# Nanobody substitutions against a RelE/ParE family toxin

Our target was a type II toxin-antitoxin system RelE/ParE family toxin from Actinomycetes, and our binder was a nanobody.

Target sequence: MTLNVRYHPEALAELRAGVAWYEDRGAGLGDRFEGAVDEVIDTVLEWPELGAIWPGWDSIPVVRSRRVAGFPYRLVYLVQPAELVVLALAHDKRLPGYWRERAGA

Starting nanobody: QVQLVESGGGVVQPGRSLRLSCAASGFTISLKSVGWYRQAPGKQRELVASIKRHTGRINYADSVKGRFTISRDNSKNTMYLQMNSLKPEDTAVYYCATFTYKSSSGTHDYHWGQGTQVTVSS

Computed backbone of the complex, before any changes:
């Protein structure tokens, strides 16, 4: 399977901010966070339909989410024929759906 | 058929430079976290430099900071290690690798190249 992975610029910024935050908290924690995100990406690339559809999402392609193991984050994404598009690295404390404009809806 | 092939190793005098190349085939190198590792005789294999696949974060071992530069040319599907101001302590077999974090074990899975010898001697 050879889907490309594309980050919305704000999603990449959230990933980078999370990595920096965790690394400041303890040496190596940023690497673990980034690695856990990578693991979710790999799982989604293998099984694109595993993530729950975002509640109330009524556009194609559907937006899905999946937890980042060991961290209070969800990967928010959609799958297109040639790419996985990451819309957000959403911290559990953020307002649900704050990233909605990133999907062009 | 995932392959990583290192080249550019050799014997050089202290203070000289070498550039290592790691050509990837069977996958797109920009889709993986990648790195250079080295193993001196009698020592454990150690990280030299790495690039994370999504953030592009680069890490260097303290012993090589300011002297070595890791880079990636996605159009050539190739990773490089520019090694300047080489010291006898840099003598080792250098490996390129991809790595993937496994949260279930807290460890990394690696796919290794075959290695290229770098020898720095007076």
């Amino acid at each position: 399977m050879t889907l490309n992975v594309r980050y919305h610029p704000e999603a990449l910024a959230e990933l980078r901010a999370g990595v920096a935050w965790y690394e400041d908290r303890g040496a190596g924690l940023g690497d673990r966070f980034e690695g856990a995100v990578d693991e979710v990406i790999d799982t989604v690339l293998e099984w694109p339909e595993l993530g729950a559809i975002w509640p109330g999402w009524d556009s194609i392609p559907v937006v899905r989410s999946r937890r980042v193991a060991g961290f209070p984050y969800r990967l928010v994404y959609l799958v297109q024929p040639a790419e996985l598009v990451v819309l957000a690295l959403a911290h559990d404390k953020r307002l649900p759906g704050y990233w909605r404009e990133r999907a062009g809806a | 058929q995932v392959q990583l092939v290192e080249s550019g190793g050799g014997v050089v005098q202290p203070g000289r430079s070498l550039r290592l190349s790691c050509a990837a085939s069977g996958f797109t190198i920009s889709l993986k976290s990648v790195g250079w590792y080295r193993q001196a005789p009698g020592k454990q294999r150690e990280l030299v430099a790495s690039i994370k696949r999504h953030t592009g974060r680069i890490n260097y071992a303290d012993s090589v900071k300011g002297r070595f530069t890791i880079s990636r040319d996605n159009s050539k599907n190739t990773m490089y290690l520019q090694m300047n101001s080489l010291k006898p302590e840099d003598t080792a077999v250098y490996y390129c690798a991809t790595f993937t974090y496994k949260s279930s074990s807290g460890t990394h899975d690696y796919h290794w190249g075959q290695g290229t010898q770098v020898t720095v001697s007076s």

The site centred on a helical stretch of the toxin rich in acids: Asp31, Glu34, Asp38, Glu39 and Asp42. Beside it lay the strand residues Val5 and Tyr7 and a helical surface running from Leu12 to Val19. The nanobody approached with its CDR2 and CDR3 loops.

All structures and binding outcomes here came from computation, not measurement. Numbering is sequential along each chain, with no antibody scheme. Each variant was built on the current lead, the best nanobody up to that point.

## Arg53 to Tyr and His54 to Met

We begin with Arg53 to Tyr and His54 to Met, which together sharply reduced predicted binding. Arg53 had formed salt bridges with the toxin's Asp38 and Asp42, while His54 rested against its Val5 and Tyr7. The variant could not be placed reliably. Removing a positive charge beside those acids may have contributed, but the two effects could not be separated.

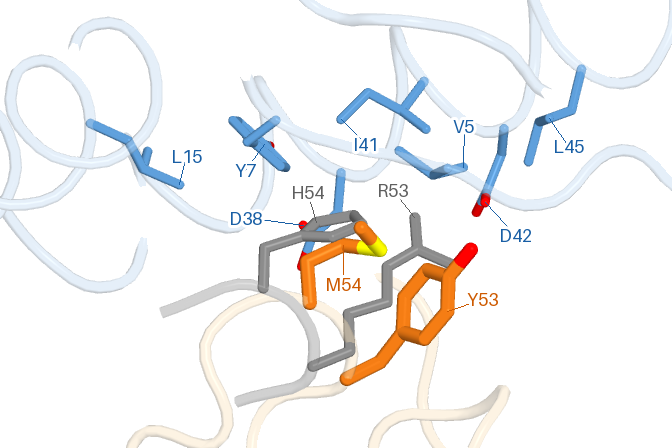
Arg53 to Tyr and His54 to Met near target Val5, Tyr7, Asp38 and Asp42, with old side chains gray, new ones orange and target residues blue. Each close-up shows one of several predicted models, with close polar atoms joined by dashes; the discussion ignores those that don't recur across predictions.

## Arg57 to Tyr

Changing Arg57 to Tyr was expected to hurt. This CDR2 arginine had paired with the target's Asp31 and Glu34 and leaned on its Val19. No dependable binding geometry emerged, but a neutral ring cannot form salt bridges, which probably mattered. The starting design remained the current lead.

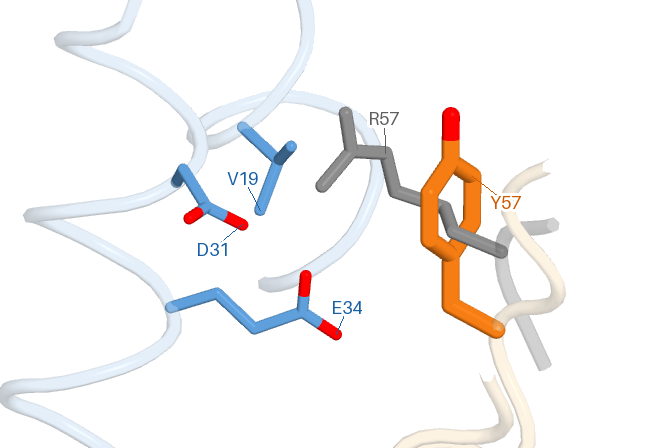
Arg57 to Tyr, with target Val19, Asp31 and Glu34.

## Lys52 to Arg

With Lys52 to Arg, predicted binding improved, and this variant became the current lead. The arginine kept the lysine's salt bridges to the target's Asp31 and Glu34, added one to Asp38, and hydrogen bonded to the Asp31 backbone. Its broad guanidinium group seemed better able to span the acidic cluster.

The CDR2 neighbours adjusted too. His54 traded contact with the target's Tyr7 for packing against Asp38 and a hydrogen bond to Asp42. Thr55 left the target's Leu15 and met Tyr7, and Arg53 lost a hydrogen bond to the Asp38 backbone.

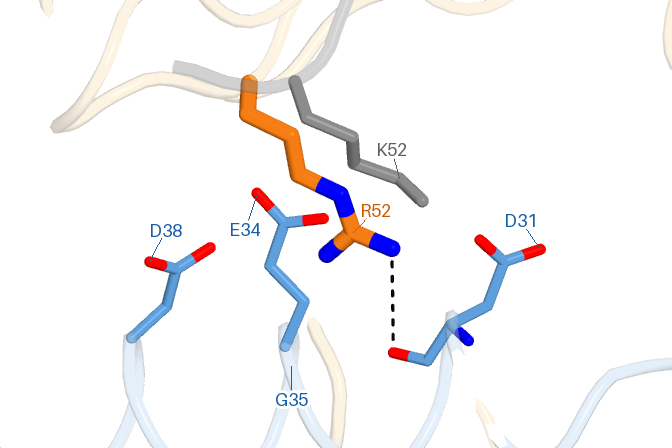
Lys52 to Arg, with target Asp31, Glu34 and Asp38.

## Thr55 to Lys and Tyr101 to Asp

The modelled interface deteriorated badly when Thr55 to Lys was combined with Tyr101 to Asp. Thr55 had sat against the toxin's Tyr7 and Leu12, and Tyr101, in CDR3, had covered its Arg32, Gly35 and Ala36. The variant had no trustworthy placement. Both substitutions put a charge where a neutral side chain had packed, so either could have been responsible.

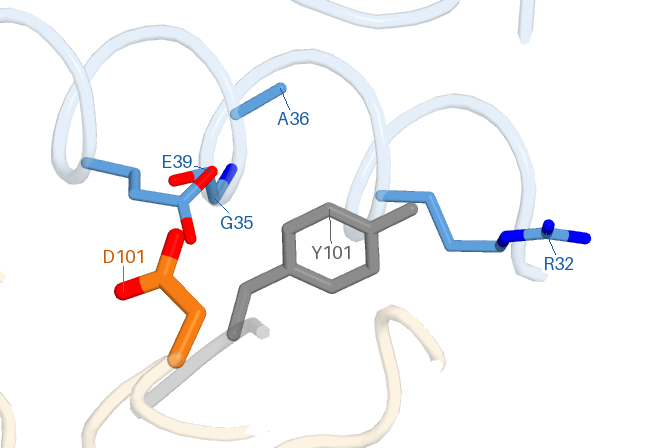
Tyr101 to Asp, laid onto the earlier design's pose, with target Arg32, Gly35, Ala36 and Glu39.

## Arg52 to Leu

Arg52 to Leu greatly reduced predicted binding. Leucine still touched the target's Glu34, but the salt bridges and the backbone hydrogen bond were gone. Nearby, the binder's Thr55 switched from target Leu12 to Leu15. Packing alone was apparently a poor replacement for charge pairing at position 52.

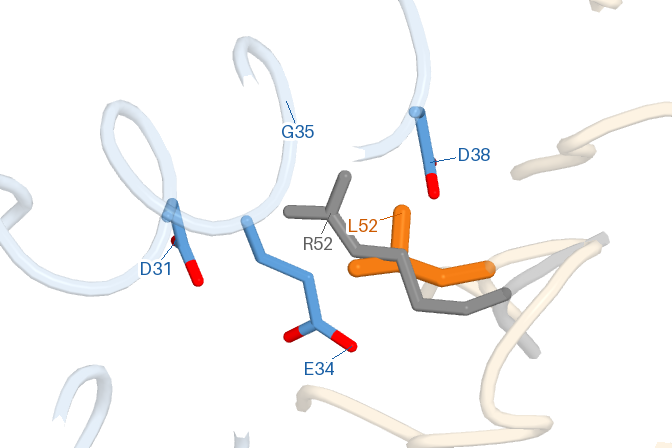
Arg52 to Leu beside target Asp31, Glu34 and Asp38.

## Ser103 to Asn

Turning to CDR3, Ser103 to Asn was expected to hurt severely. The serine had held the toxin's Glu39 through hydrogen bonds from both backbone and side chain. Asparagine is also polar, but perhaps too large for that arrangement. With no reliable model of the complex, that remained an inference.

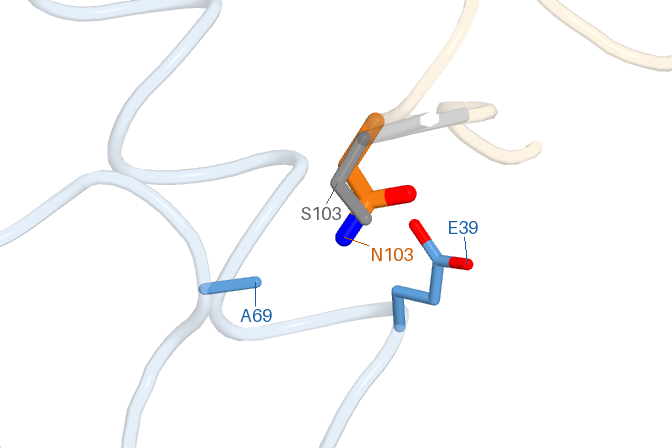
Ser103 to Asn, with target Glu39 and Ala69.

## Arg57 to Asn

Predicted binding fell with Arg57 to Asn. In the current lead, Arg57 lay against the target's Glu34 and formed a salt bridge with it. Asparagine instead hydrogen bonded to target Arg16 and Glu34, while the binder's His54 lost touch with Val5. As with tyrosine, the result suggested that the positive charge was useful here.

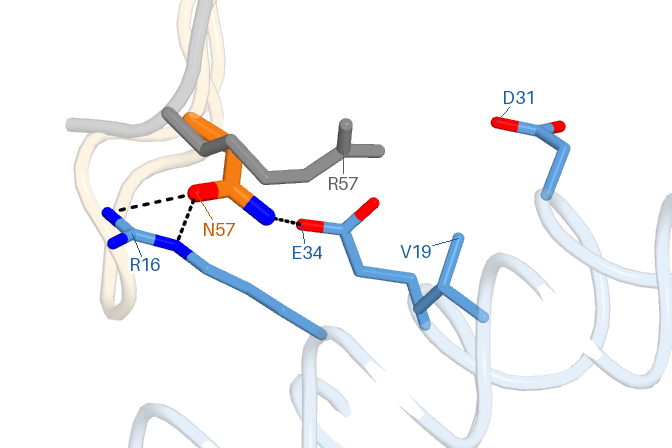
Arg57 to Asn near target Arg16 and Glu34.

## Arg53 to Lys

Arg53 to Lys improved the modelled interface and was carried forward alongside Arg52. Lysine preserved the salt bridge to the toxin's Asp42 and gave up packing against Asp38. A positive charge thus still faced an acid, but the contacts did not explain why lysine did better.

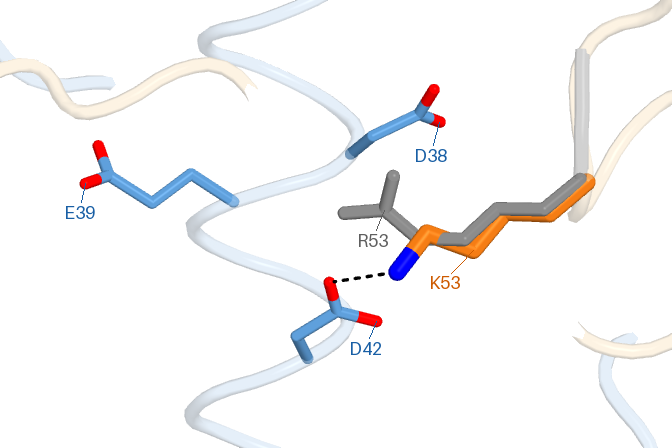
Arg53 to Lys, with target Asp38, Glu39 and Asp42.

## Gly106 to Pro

In CDR3, Gly106 to Pro reduced predicted binding. The glycine had only grazed the target's Arg32, and proline made no lasting contact. Proline restricts the backbone and lacks an amide hydrogen, so it may have disturbed a loop shape that glycine allowed.

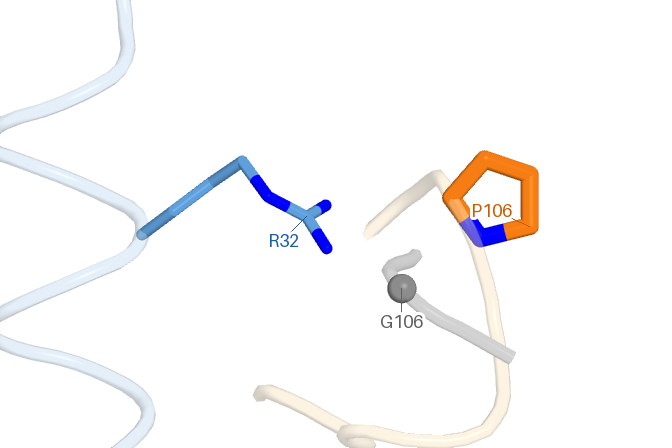
Gly106 to Pro near target Arg32.

## Arg52 to His and Lys53 to Asn

Pairing Arg52 to His with Lys53 to Asn caused a large drop in predicted binding. Histidine touched and hydrogen bonded to the toxin's Glu34 but made none of arginine's salt bridges. Asparagine merely brushed target Asp42, the lysine's former partner. Losing both positive charges was a likely cause, though each one's share was unknown.

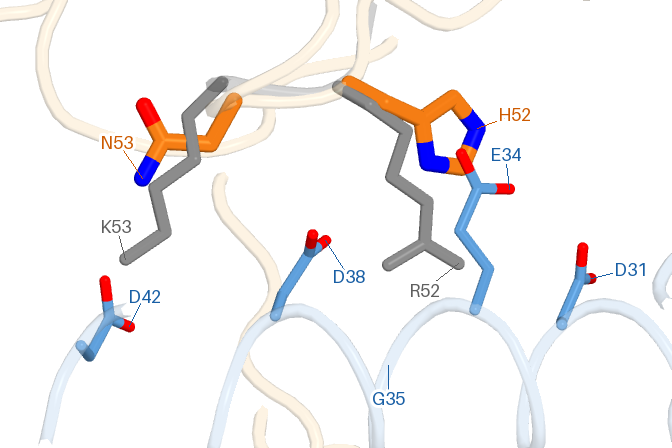
Arg52 to His and Lys53 to Asn, with target Asp31, Glu34, Asp38 and Asp42.

## Thr107 to Ser

Thr107 to Ser left predicted binding essentially unchanged, and the current lead stayed as it was. Neither residue engaged the toxin consistently from this CDR3 position. The substitution kept a hydroxyl and removed a methyl group that seemed to matter little.

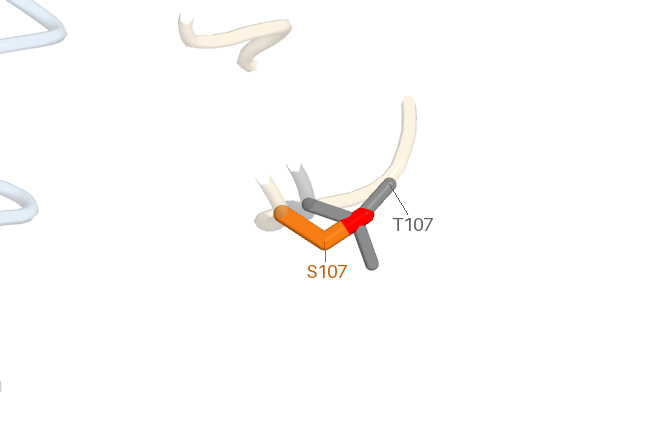
Thr107 to Ser, with no target residue close enough to draw.

## Arg52 to Ser and His54 to Tyr

With Arg52 to Ser and His54 to Tyr, the modelled interface deteriorated markedly. Serine made no persistent contact with the acidic cluster. His54 had packed against the toxin's Val5, Asp38 and Ile41 and hydrogen bonded to Asp42, whereas tyrosine retained only the Asp38 contact. The nanobody also shifted on the target, possibly through lost charge, added bulk or both.

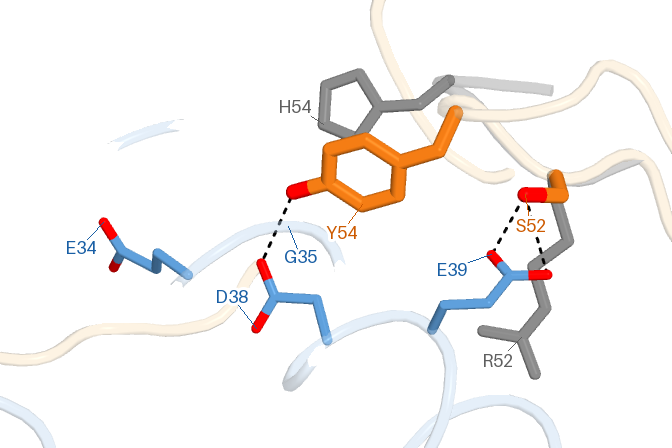
Arg52 to Ser and His54 to Tyr, the old binder laid onto the new pose, near target Glu34 and Asp38.

## Asp109 to Tyr

Asp109 to Tyr was expected to hurt substantially. Neither side chain had a stable contact with the toxin, although the binder's Arg52 lost its hydrogen bond to the target's Asp31 backbone. An indirect effect on CDR3 shape was possible, but the contacts did not account for so large a loss.

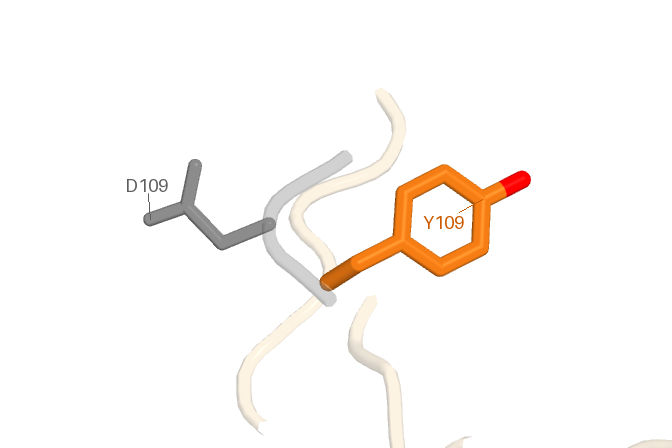
Asp109 to Tyr, the old binder laid onto the new pose, with no target residue near enough to show.

## His54 to Met

On its own, His54 to Met reduced predicted binding. Methionine kept the hydrophobic contacts with the target's Val5 and Ile41, but it lost Asp38 and touched Asp42 without a hydrogen bond. Histidine probably suited this border between nonpolar and acidic surfaces because it could both pack and donate that bond.

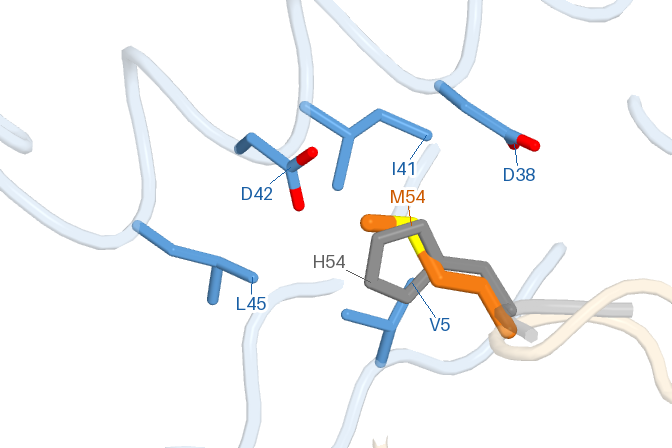
His54 to Met among target Val5, Asp38, Ile41 and Asp42.

## Arg52 to Asp

Predicted binding fell steeply with Arg52 to Asp. No convincing complex was obtained, so the new contacts were unknown. The substitution reversed the charge facing the toxin's Asp31, Glu34 and Asp38, presumably turning attraction into repulsion.

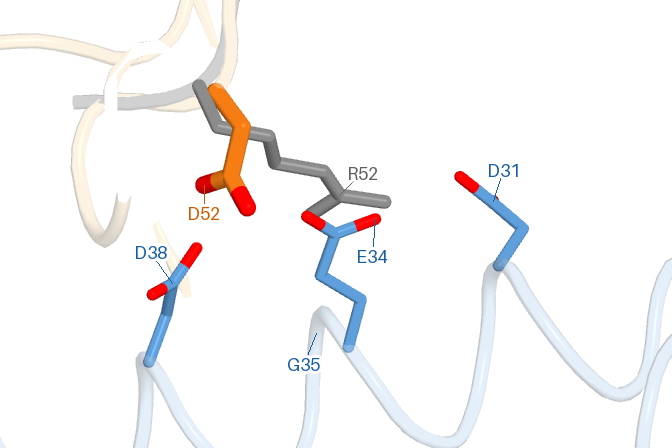
Arg52 to Asp, laid onto the earlier design's pose, with target Asp31, Glu34 and Asp38.

## Asn59 to Gln and Ser103 to Leu

Asn59 to Gln together with Ser103 to Leu made the modelled interface much worse. Position 59, in CDR2, had no regular partner on the toxin before or after. Leu103 reached the target's Ala69 but lost serine's hydrogen bonds to Glu39. That fitted the earlier asparagine result at 103, although Gln59 could also have contributed.

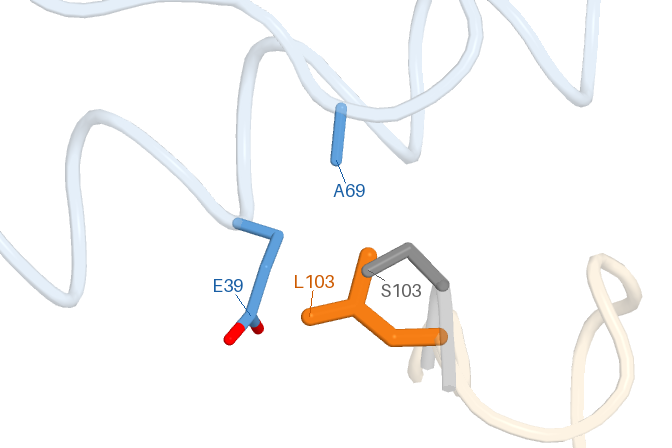
Ser103 to Leu beside target Glu39 and Ala69.

## Thr55 to Ser and Thr107 to Ser

Thr55 to Ser with Thr107 to Ser was expected to help, and both entered the current lead. Ser55 stayed against the toxin's Tyr7 but no longer reached Leu12, while position 107 still lacked a steady partner. Because Thr107 to Ser alone had been neutral in the same background, Ser55 was the likelier source of the gain. The contacts did not reveal why.

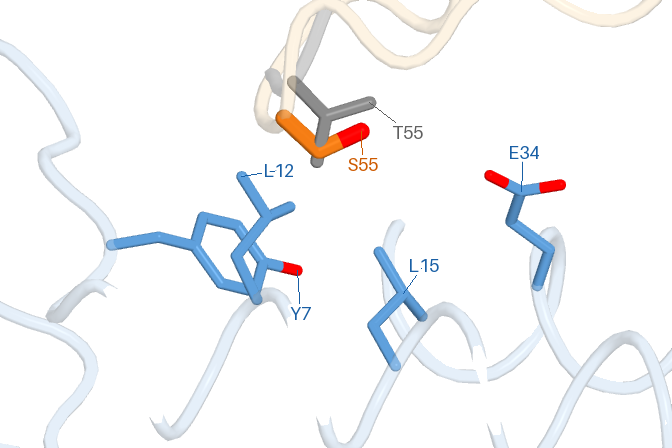
Thr55 to Ser, with target Tyr7, Leu12, Leu15 and Glu34.

## Lys52 to Arg, Arg53 to Lys, Thr55 to Ser and Thr107 to Ser together

The best design overall carried these four substitutions. Its interface was modelled with confidence, and predicted binding was greatly improved over the start.

Final nanobody: QVQLVESGGGVVQPGRSLRLSCAASGFTISLKSVGWYRQAPGKQRELVASIRKHSGRINYADSVKGRFTISRDNSKNTMYLQMNSLKPEDTAVYYCATFTYKSSSGSHDYHWGQGTQVTVSS

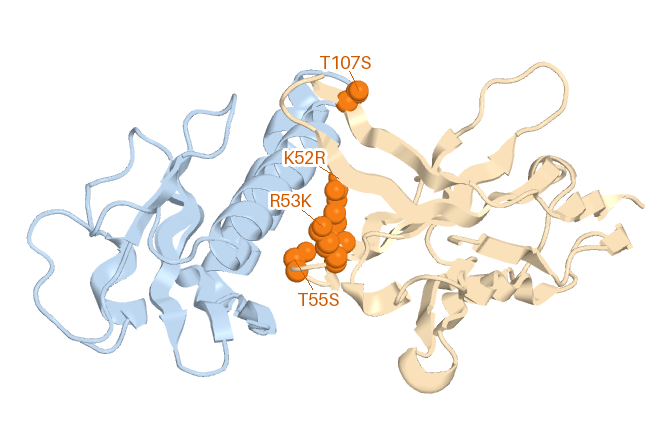
The whole final complex, target pale blue and binder pale orange, with side chains that differ from the start as orange spheres.

So what did this target want from a binder? Above all, the predictions favored positive charge in CDR2 facing the acidic helix: arginine at 52 for the toxin's Asp31, Glu34 and Asp38, lysine at 53 for Asp42, and arginine at 57 for Glu34. Between them, they favored histidine at 54, combining packing with a hydrogen bond, and probably a small serine at 55 against target Tyr7.

In CDR3, they favored a compact hydrogen bond donor, serine, at 103 for the toxin's Glu39, and glycine at 106, whose backbone bonded to target Arg32 in the final model. The binder's aromatic Tyr101 covered the helix and its His108 engaged target Asp31, though neither was tested alone.

The predictions argued against removing the CDR2 positive charges or reversing the one at 52, against enlarging Ser103, and against methionine at 54, proline at 106 or tyrosine in place of Asp109, even though that aspartate made no steady contact with the toxin.